# Recognition of an Rrf2 family regulator by a nanobody

How does a binder grip a surface that mixes nonpolar patches with exposed backbone and flexible, charged side chains? This site on an Rrf2 family transcriptional regulator from an Omnitrophica bacterium poses that problem, with helices lying beside one loop rich in proline and another rich in charge.

Target sequence: MINKSSLLAIKALTELAQLPPGECEGAGSIAQKINAPANYLGKILQSLASRGLIISQKGKGGGFRLERSPKKIRLFDIVAAIEDTGKWSKCFLGRKQCLDSSPCHVHDQWKHVKETNIKFLEGINLYDLGK

Starting nanobody sequence: QVQLVESGGGLVQAGGSLRLSCAASGSIDDIYGMGWYRQAPGKQRELVAVITLLGRPYYADSVEGRSTISSDNAKNTVYLQLSSLKPEDTAVYYCNAYVAESYRGRKEENYWGQGTQVTVSS

Here is the predicted structure of the unmutated complex.
Amino acid sequence: MINKSSLLAIKALTELAQLPPGECEGAGSIAQKINAPANYLGKILQSLASRGLIISQKGKGGGFRLERSPKKIRLFDIVAAIEDTGKWSKCFLGRKQCLDSSPCHVHDQWKHVKETNIKFLEGINLYDLGK
Amino acid sequence: QVQLVESGGGLVQAGGSLRLSCAASGSIDDIYGMGWYRQAPGKQRELVAVITLLGRPYYADSVEGRSTISSDNAKNTVYLQLSSLKPEDTAVYYCNAYVAESYRGRKEENYWGQGTQVTVSS
């Protein structure tokens, strides 16, 4: 359901949640810990920072840290920072929109699957995941 | 606002042990981590130990092997067990809670208890 970049983003934030308060970790160190290519992870970290989920800090002792408590970061927030969740309104058959007034054959079943996935992502925070 | 209440300090003989407790209350869902610092007379406040929300401990070199930090998340309480105490461990010990919140703009704040005196006699 979620793409590989979203999974890496979740893994990266889980590593940041282990840091002592106020401390940062560099992109290279994070990449090594989660077995990700450093340049690829760097782009993911930029997206997370632009959405206000992490803070970048320059200089000695710099790197990244969570912007707020792990209890305040839902999995949905992470996924939404990385991929277009608007695609989850799309028809199973690839139409741009599947309207309730003009449904495809599997519209109701697919709508249920999408809603279940969204509810899962909204119901789990980073603290829940990492404890 | 987070309030911190420390207990467990006192006078102890060198080689002895103490257990410090810190209970947090108030807006505790914004807590990022909790820990213990100490300040001896004429010295800067220094880290002793910190524990993350996920239970990962970190220790200053000066107390590694002689201290254990732990948490009881159900009680919002953090404990510091100090053992093999030395006269140089004499200090006021402060509980700390690190809070980061984005509600009213990004703010990082440290909340401190009033401190509890630990005195190690030779």

The structures and binding effects described here, however plausible, are computed rather than measured. Residues are numbered sequentially along each chain, not by an antibody scheme. Each variant is made from, and compared with, the best design so far, called the reference.

## 1. Tyr58Arg + Tyr98Ser + Glu108His

The binder's Tyr58, in CDR2, hydrogen-bonds to the backbone of target Gln18 and rests on Pro20. In CDR3, Tyr98 covers target Pro21 and Gly22, while Glu108 forms a salt bridge with target Arg65.

With these changes, the binder is predicted to bind far worse. No reliable pose emerges. Removing two rings and an ion pair is plausibly costly, but their shares cannot be separated.

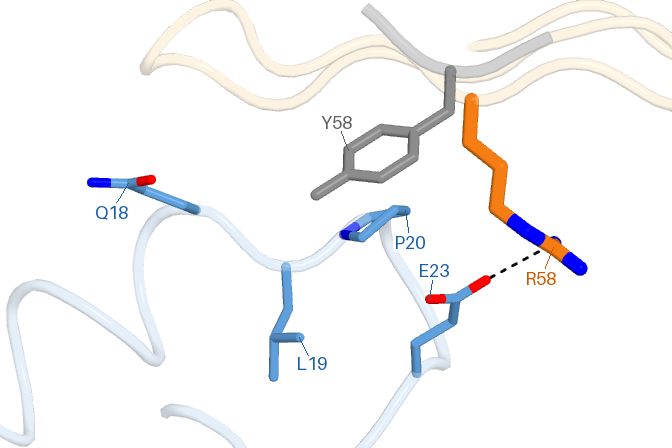
Tyr58Arg, with the old side chain in gray, the new one in orange, and target Gln18, Leu19, Pro20 and Glu23 in blue. In every panel, a dashed line is a polar contact in that particular model; a bond that most other predictions lack is treated as absent in the text.

## 2. Asp30Leu + Val50Thr + Leu53Phe

Asp30 in CDR1 pairs with target Lys72. In CDR2, Val50 touches target Pro21, and Leu53 lies against target Lys71 and Tyr127.

Against the reference, this variant's computed binding is much weaker, and its placement is uncertain. The lost charge, a hydroxyl beside proline or the bulkier ring could each be responsible.

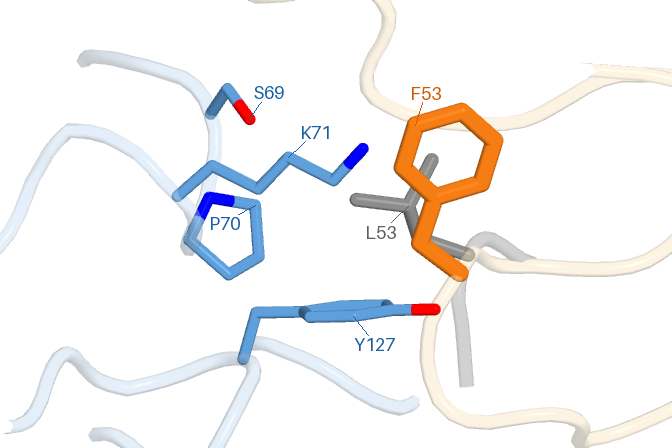
Leu53Phe beside target Ser69, Pro70, Lys71 and Tyr127.

## 3. Ile31His + Ala100Asn + Glu108Gln

Ile31 in CDR1 hydrogen-bonds through its backbone to target Ser69. Ala100 in CDR3 only grazes target Glu67, Arg68 and Ser69, and the binder's Glu108 pairs with target Arg65.

Predicted binding deteriorates sharply, leaving no dependable structure. Glutamine cannot preserve the salt bridge, though either of the other changes may matter as much.

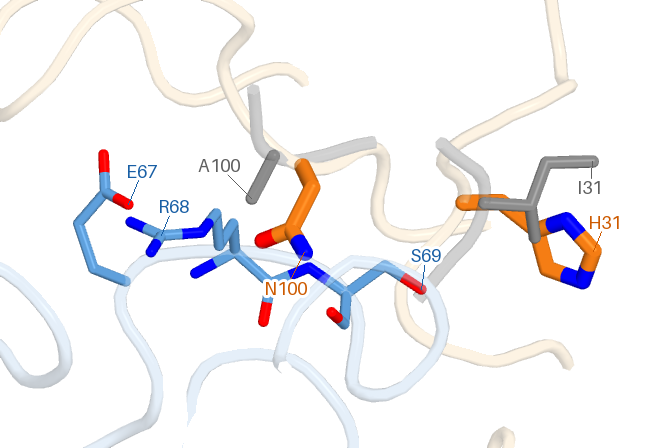
Ala100Asn and Ile31His with target Glu67, Arg68 and Ser69.

## 4. Tyr98Thr + Glu108Gln

Both changes fall in CDR3, at the ring that covers target Pro21 and Gly22 and the carboxylate that meets target Arg65.

The binder ends up with worse expected binding. Its new contacts cannot be assigned, so reduced cover of the proline and loss of the ion pair both remain possible causes.

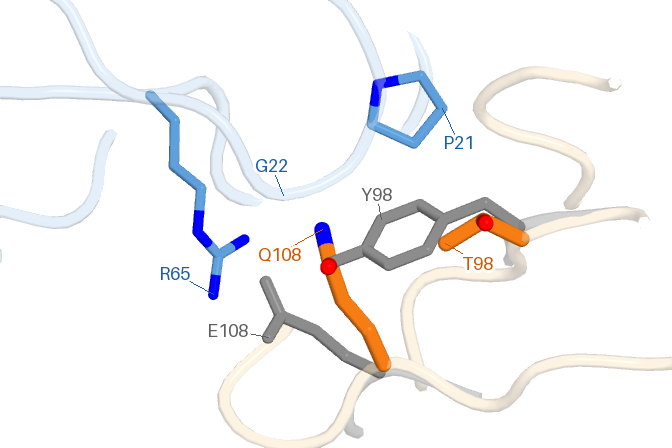
Tyr98Thr and Glu108Gln with target Pro21, Gly22 and Arg65.

## 5. Tyr58Ser

Here the binder's Tyr58 changes alone. Its ring lies on target Pro20, and its hydroxyl reaches the backbone of target Gln18.

The variant is predicted to bind much more weakly than the reference and finds no convincing pose. Serine keeps a hydroxyl but is far shorter, and probably cannot replace the ring's broad contact with proline.

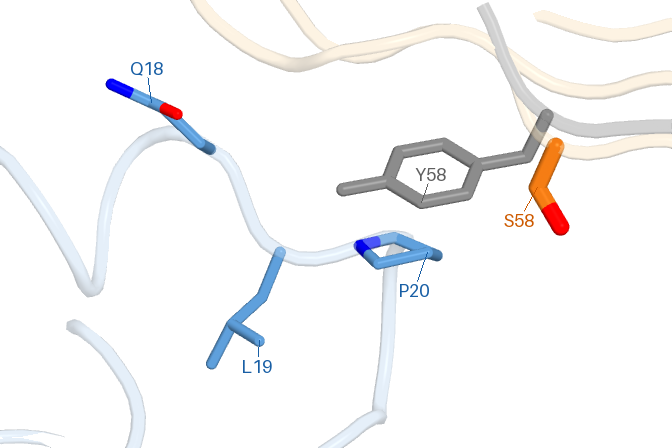
Tyr58Ser beside target Gln18, Leu19 and Pro20.

## 6. Leu54Asn + Glu108Trp

Leu54 in CDR2 nestles among the target's helical residues Ala17, Gln18, Tyr127 and Gly130. The binder's Glu108 offsets the charge of target Arg65.

Modelled binding falls steeply, with no trustworthy arrangement of the partners. A polar amide may suit the helical patch poorly, while tryptophan trades a charge for bulk. Neither effect is isolated.

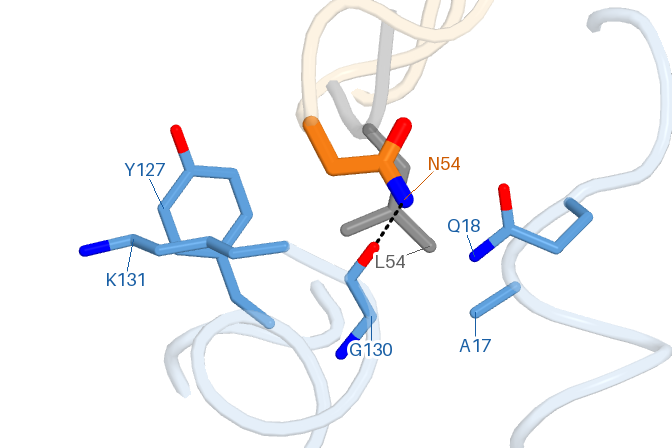
Leu54Asn among target Ala17, Gln18, Tyr127, Gly130 and Lys131.

## 7. Ser102Lys

Ser102 in CDR3 makes only glancing contact with target Glu67 and Arg68.

With lysine here, the binder is expected to bind far worse. The geometry is unresolved, but a long cationic side chain may crowd this loop or be repelled by target Arg68 and Lys72, despite the nearby glutamate.

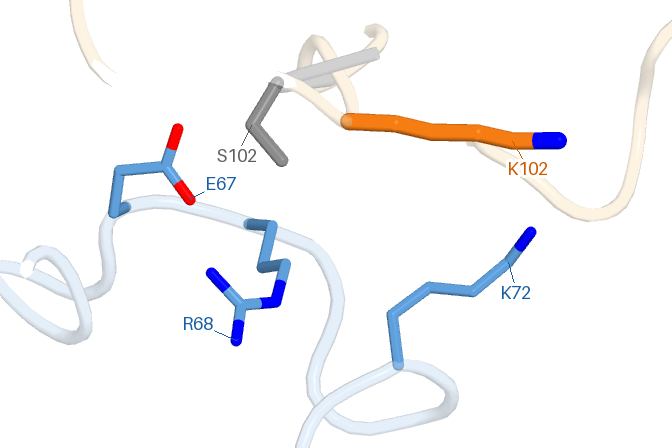
Ser102Lys near target Glu67, Arg68 and Lys72.

## 8. Thr52Tyr

Thr52 in CDR2 lightly brushes the target from Ala17 through Pro20.

Compared with the reference, the variant binds far more weakly in the prediction, and no pose is well supported. Light contact need not mean spare room, and the ring may simply be too large.

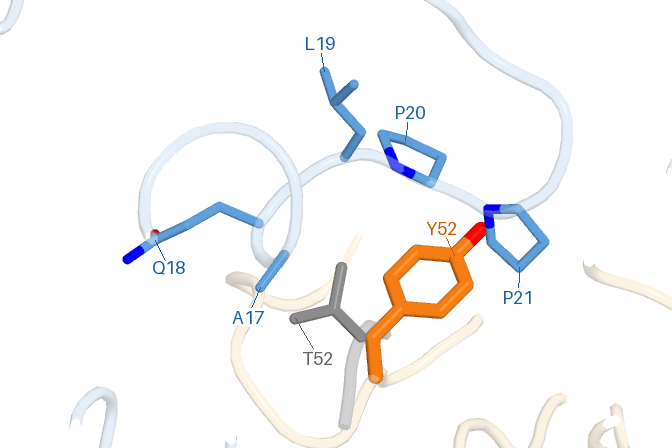
Thr52Tyr alongside target Ala17 through Pro21.

## 9. Val50Arg

The binder's Val50 presents a compact hydrocarbon surface to target Pro21.

Computed binding deteriorates greatly, without a credible model of the complex. Arginine likely brings too much length and a poorly compensated charge to a small nonpolar contact.

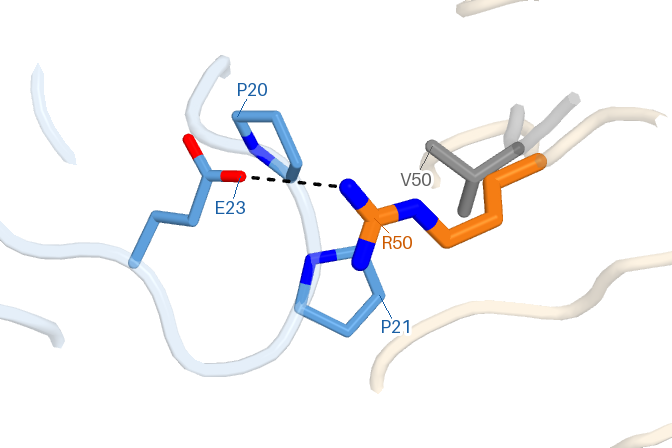
Val50Arg near target Pro20, Pro21 and Glu23.

## 10. Thr52Phe

The binder's Thr52, just within reach of target Ala17 through Pro20, now becomes a ring without a hydroxyl.

The binder ends up far worse in predicted binding, its position undetermined. Since phenylalanine and tyrosine fare alike, aromatic bulk is the likely shared problem.

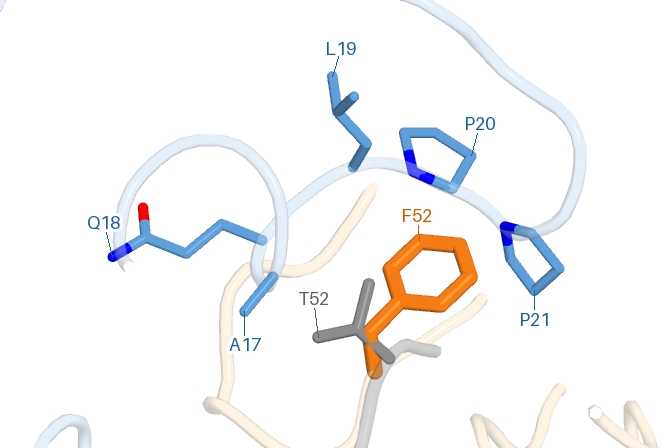
Thr52Phe alongside target Ala17 through Pro21.

## 11. Leu53Asn

The binder's Leu53 leans on target Lys71 and Tyr127.

Set against the reference, the variant has much weaker modelled binding, and its contacts are uncertain. Asparagine is similar in size but polar, suggesting that this patch needs hydrocarbon.

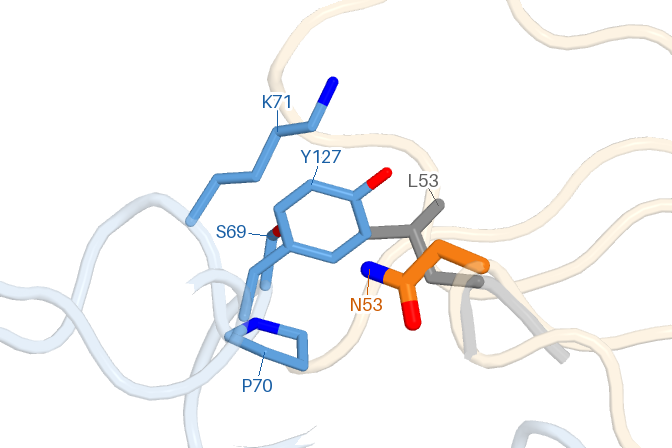
Leu53Asn, laid onto the reference's pose, with target Ser69, Pro70, Lys71 and Tyr127.

## 12. Ala100Leu

The binder's small Ala100 scarcely reaches target Glu67, Arg68 and Ser69.

Predicted binding improves greatly, and this variant becomes the reference. Leu100 fits against target Leu66, Glu67 and Arg68, probably filling space that alanine leaves empty. Even charged residues offer methylene groups for such packing.

Elsewhere, the binder's Tyr32 leaves target Arg68, settles on Ala17 and hydrogen-bonds to the backbones of target Leu16 and Ala17. The binder's Arg106 loses its hydrogen bond to the backbone of target Glu67 but also moves away from the like charge of Arg65. These shifts may contribute too.

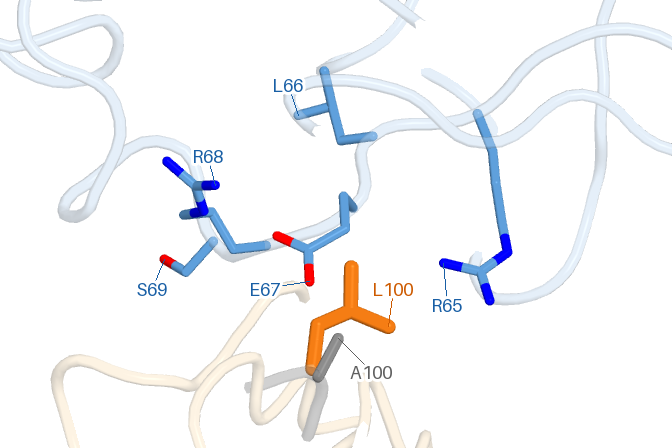
Ala100Leu beside target Arg65 through Ser69.

## 13. Leu53Ile + Arg56Lys + Tyr103Gly

In the new reference, the binder's Leu53 contacts target Pro70, Lys71 and Tyr127. Arg56 in CDR2 skims target Gln18, and Tyr103 in CDR3 has no consistent partner on the target.

With all three changes, the binder is predicted to bind better, and they are carried forward. Ile53 retains target Pro70 and Tyr127 but not Lys71, while Lys56 still only skims target Gln18. Gly103 gains a hydrogen bond from its backbone to target Glu67. Packing is lost between binder Leu54 and target Gln18, and between framework Asn73 and target Tyr127. Glycine may let CDR3 bend toward the target, although no single change can claim the gain.

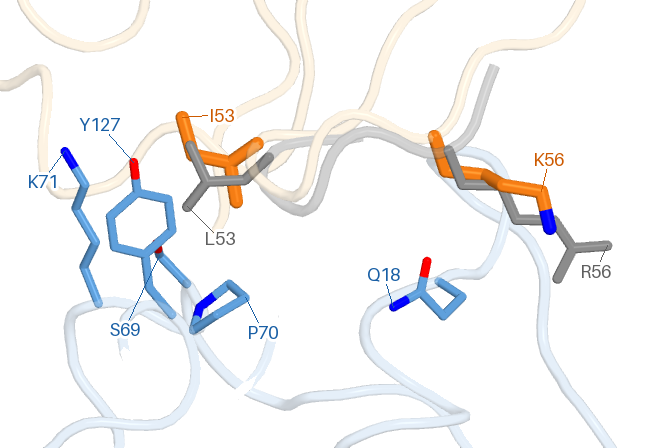
Leu53Ile and Arg56Lys with target Gln18, Ser69, Pro70, Lys71 and Tyr127.

## 14. Gly33Ala + Ser102Gly

Gly33 in CDR1 makes no lasting target contact. The binder's Ser102 by now hydrogen-bonds to target Glu67 and Arg68 and lies against the latter.

This variant is computed to bind more tightly than the reference and replaces it. Ala33 reaches target Pro21, whereas Gly102 keeps only faint contact with serine's partners. The binder's Thr52 and Leu54 close onto target Gln18, its Asn73 packs against target Tyr127 again, and its Tyr98 releases target Gly22. The added methyl group, a more pliable CDR3 or both may outweigh the lost hydrogen bonds.

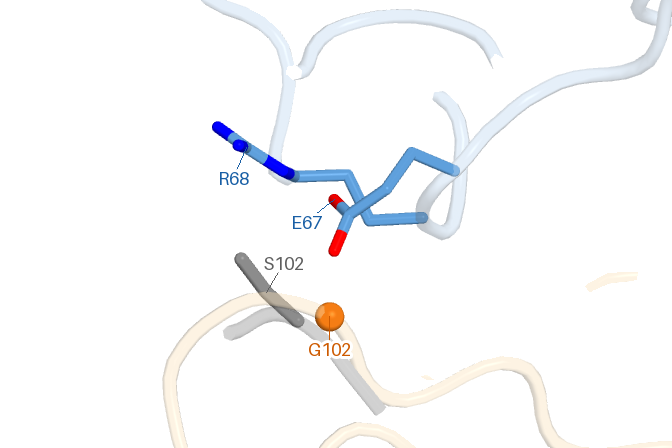
Ser102Gly beside target Glu67 and Arg68.

## 15. Tyr58Phe

The binder's Tyr58 rests on target Leu19 and Pro20 and hydrogen-bonds to the backbone of Gln18.

Predicted binding remains comparable, and the reference keeps tyrosine. Phe58 preserves the ring contacts without the hydrogen bond. The binder's Tyr32 gains contact with target Pro70, while its Thr52 no longer packs against target Gln18. Taken with Tyr58Ser, this suggests that the ring matters more than the hydroxyl.

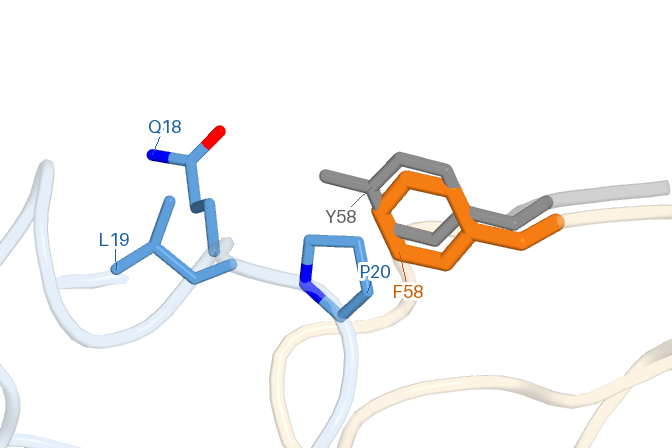
Tyr58Phe beside target Gln18, Leu19 and Pro20.

## What the target asks of a binder

The best design is variant 14, which carries Gly33Ala + Leu53Ile + Arg56Lys + Ala100Leu + Ser102Gly + Tyr103Gly. It is predicted to bind far better than the start, with a confidently modelled interface.

Final sequence: QVQLVESGGGLVQAGGSLRLSCAASGSIDDIYAMGWYRQAPGKQRELVAVITILGKPYYADSVEGRSTISSDNAKNTVYLQLSSLKPEDTAVYYCNAYVLEGGRGRKEENYWGQGTQVTVSS

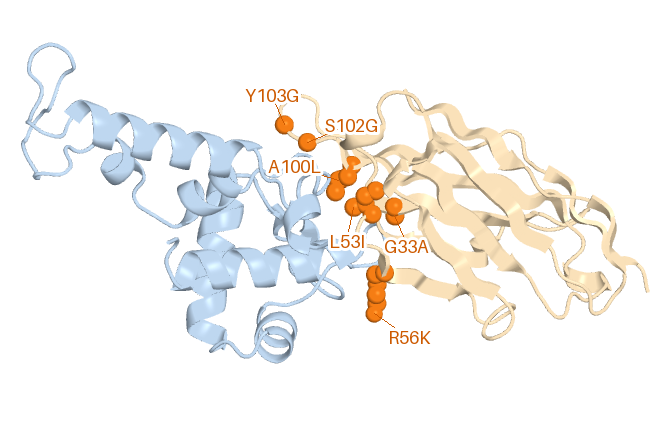
The final complex, with the target in pale blue, the binder in pale orange and side chains that differ from the start as orange spheres.

The predictions favor nonpolar side chains sized to their surroundings. The clearest cases on the binder are leucine at 100 against the target's charged loop, an aromatic ring at 58 on target Pro20, a branched hydrocarbon at 53 on target Tyr127, and compact valine at 50 on target Pro21.

Grouped changes give less direct support for alanine at 33, glycines at 102 and 103, and keeping the binder's Leu54, Tyr98 and salt-bridging Asp30 and Glu108. Its Tyr32, Asn73 and Arg106 also make modelled contacts but remain untested.

The predictions argue against aromatic bulk at 52, long cationic side chains at 50 or 102, a polar amide at 53, and loss of the ring at 58.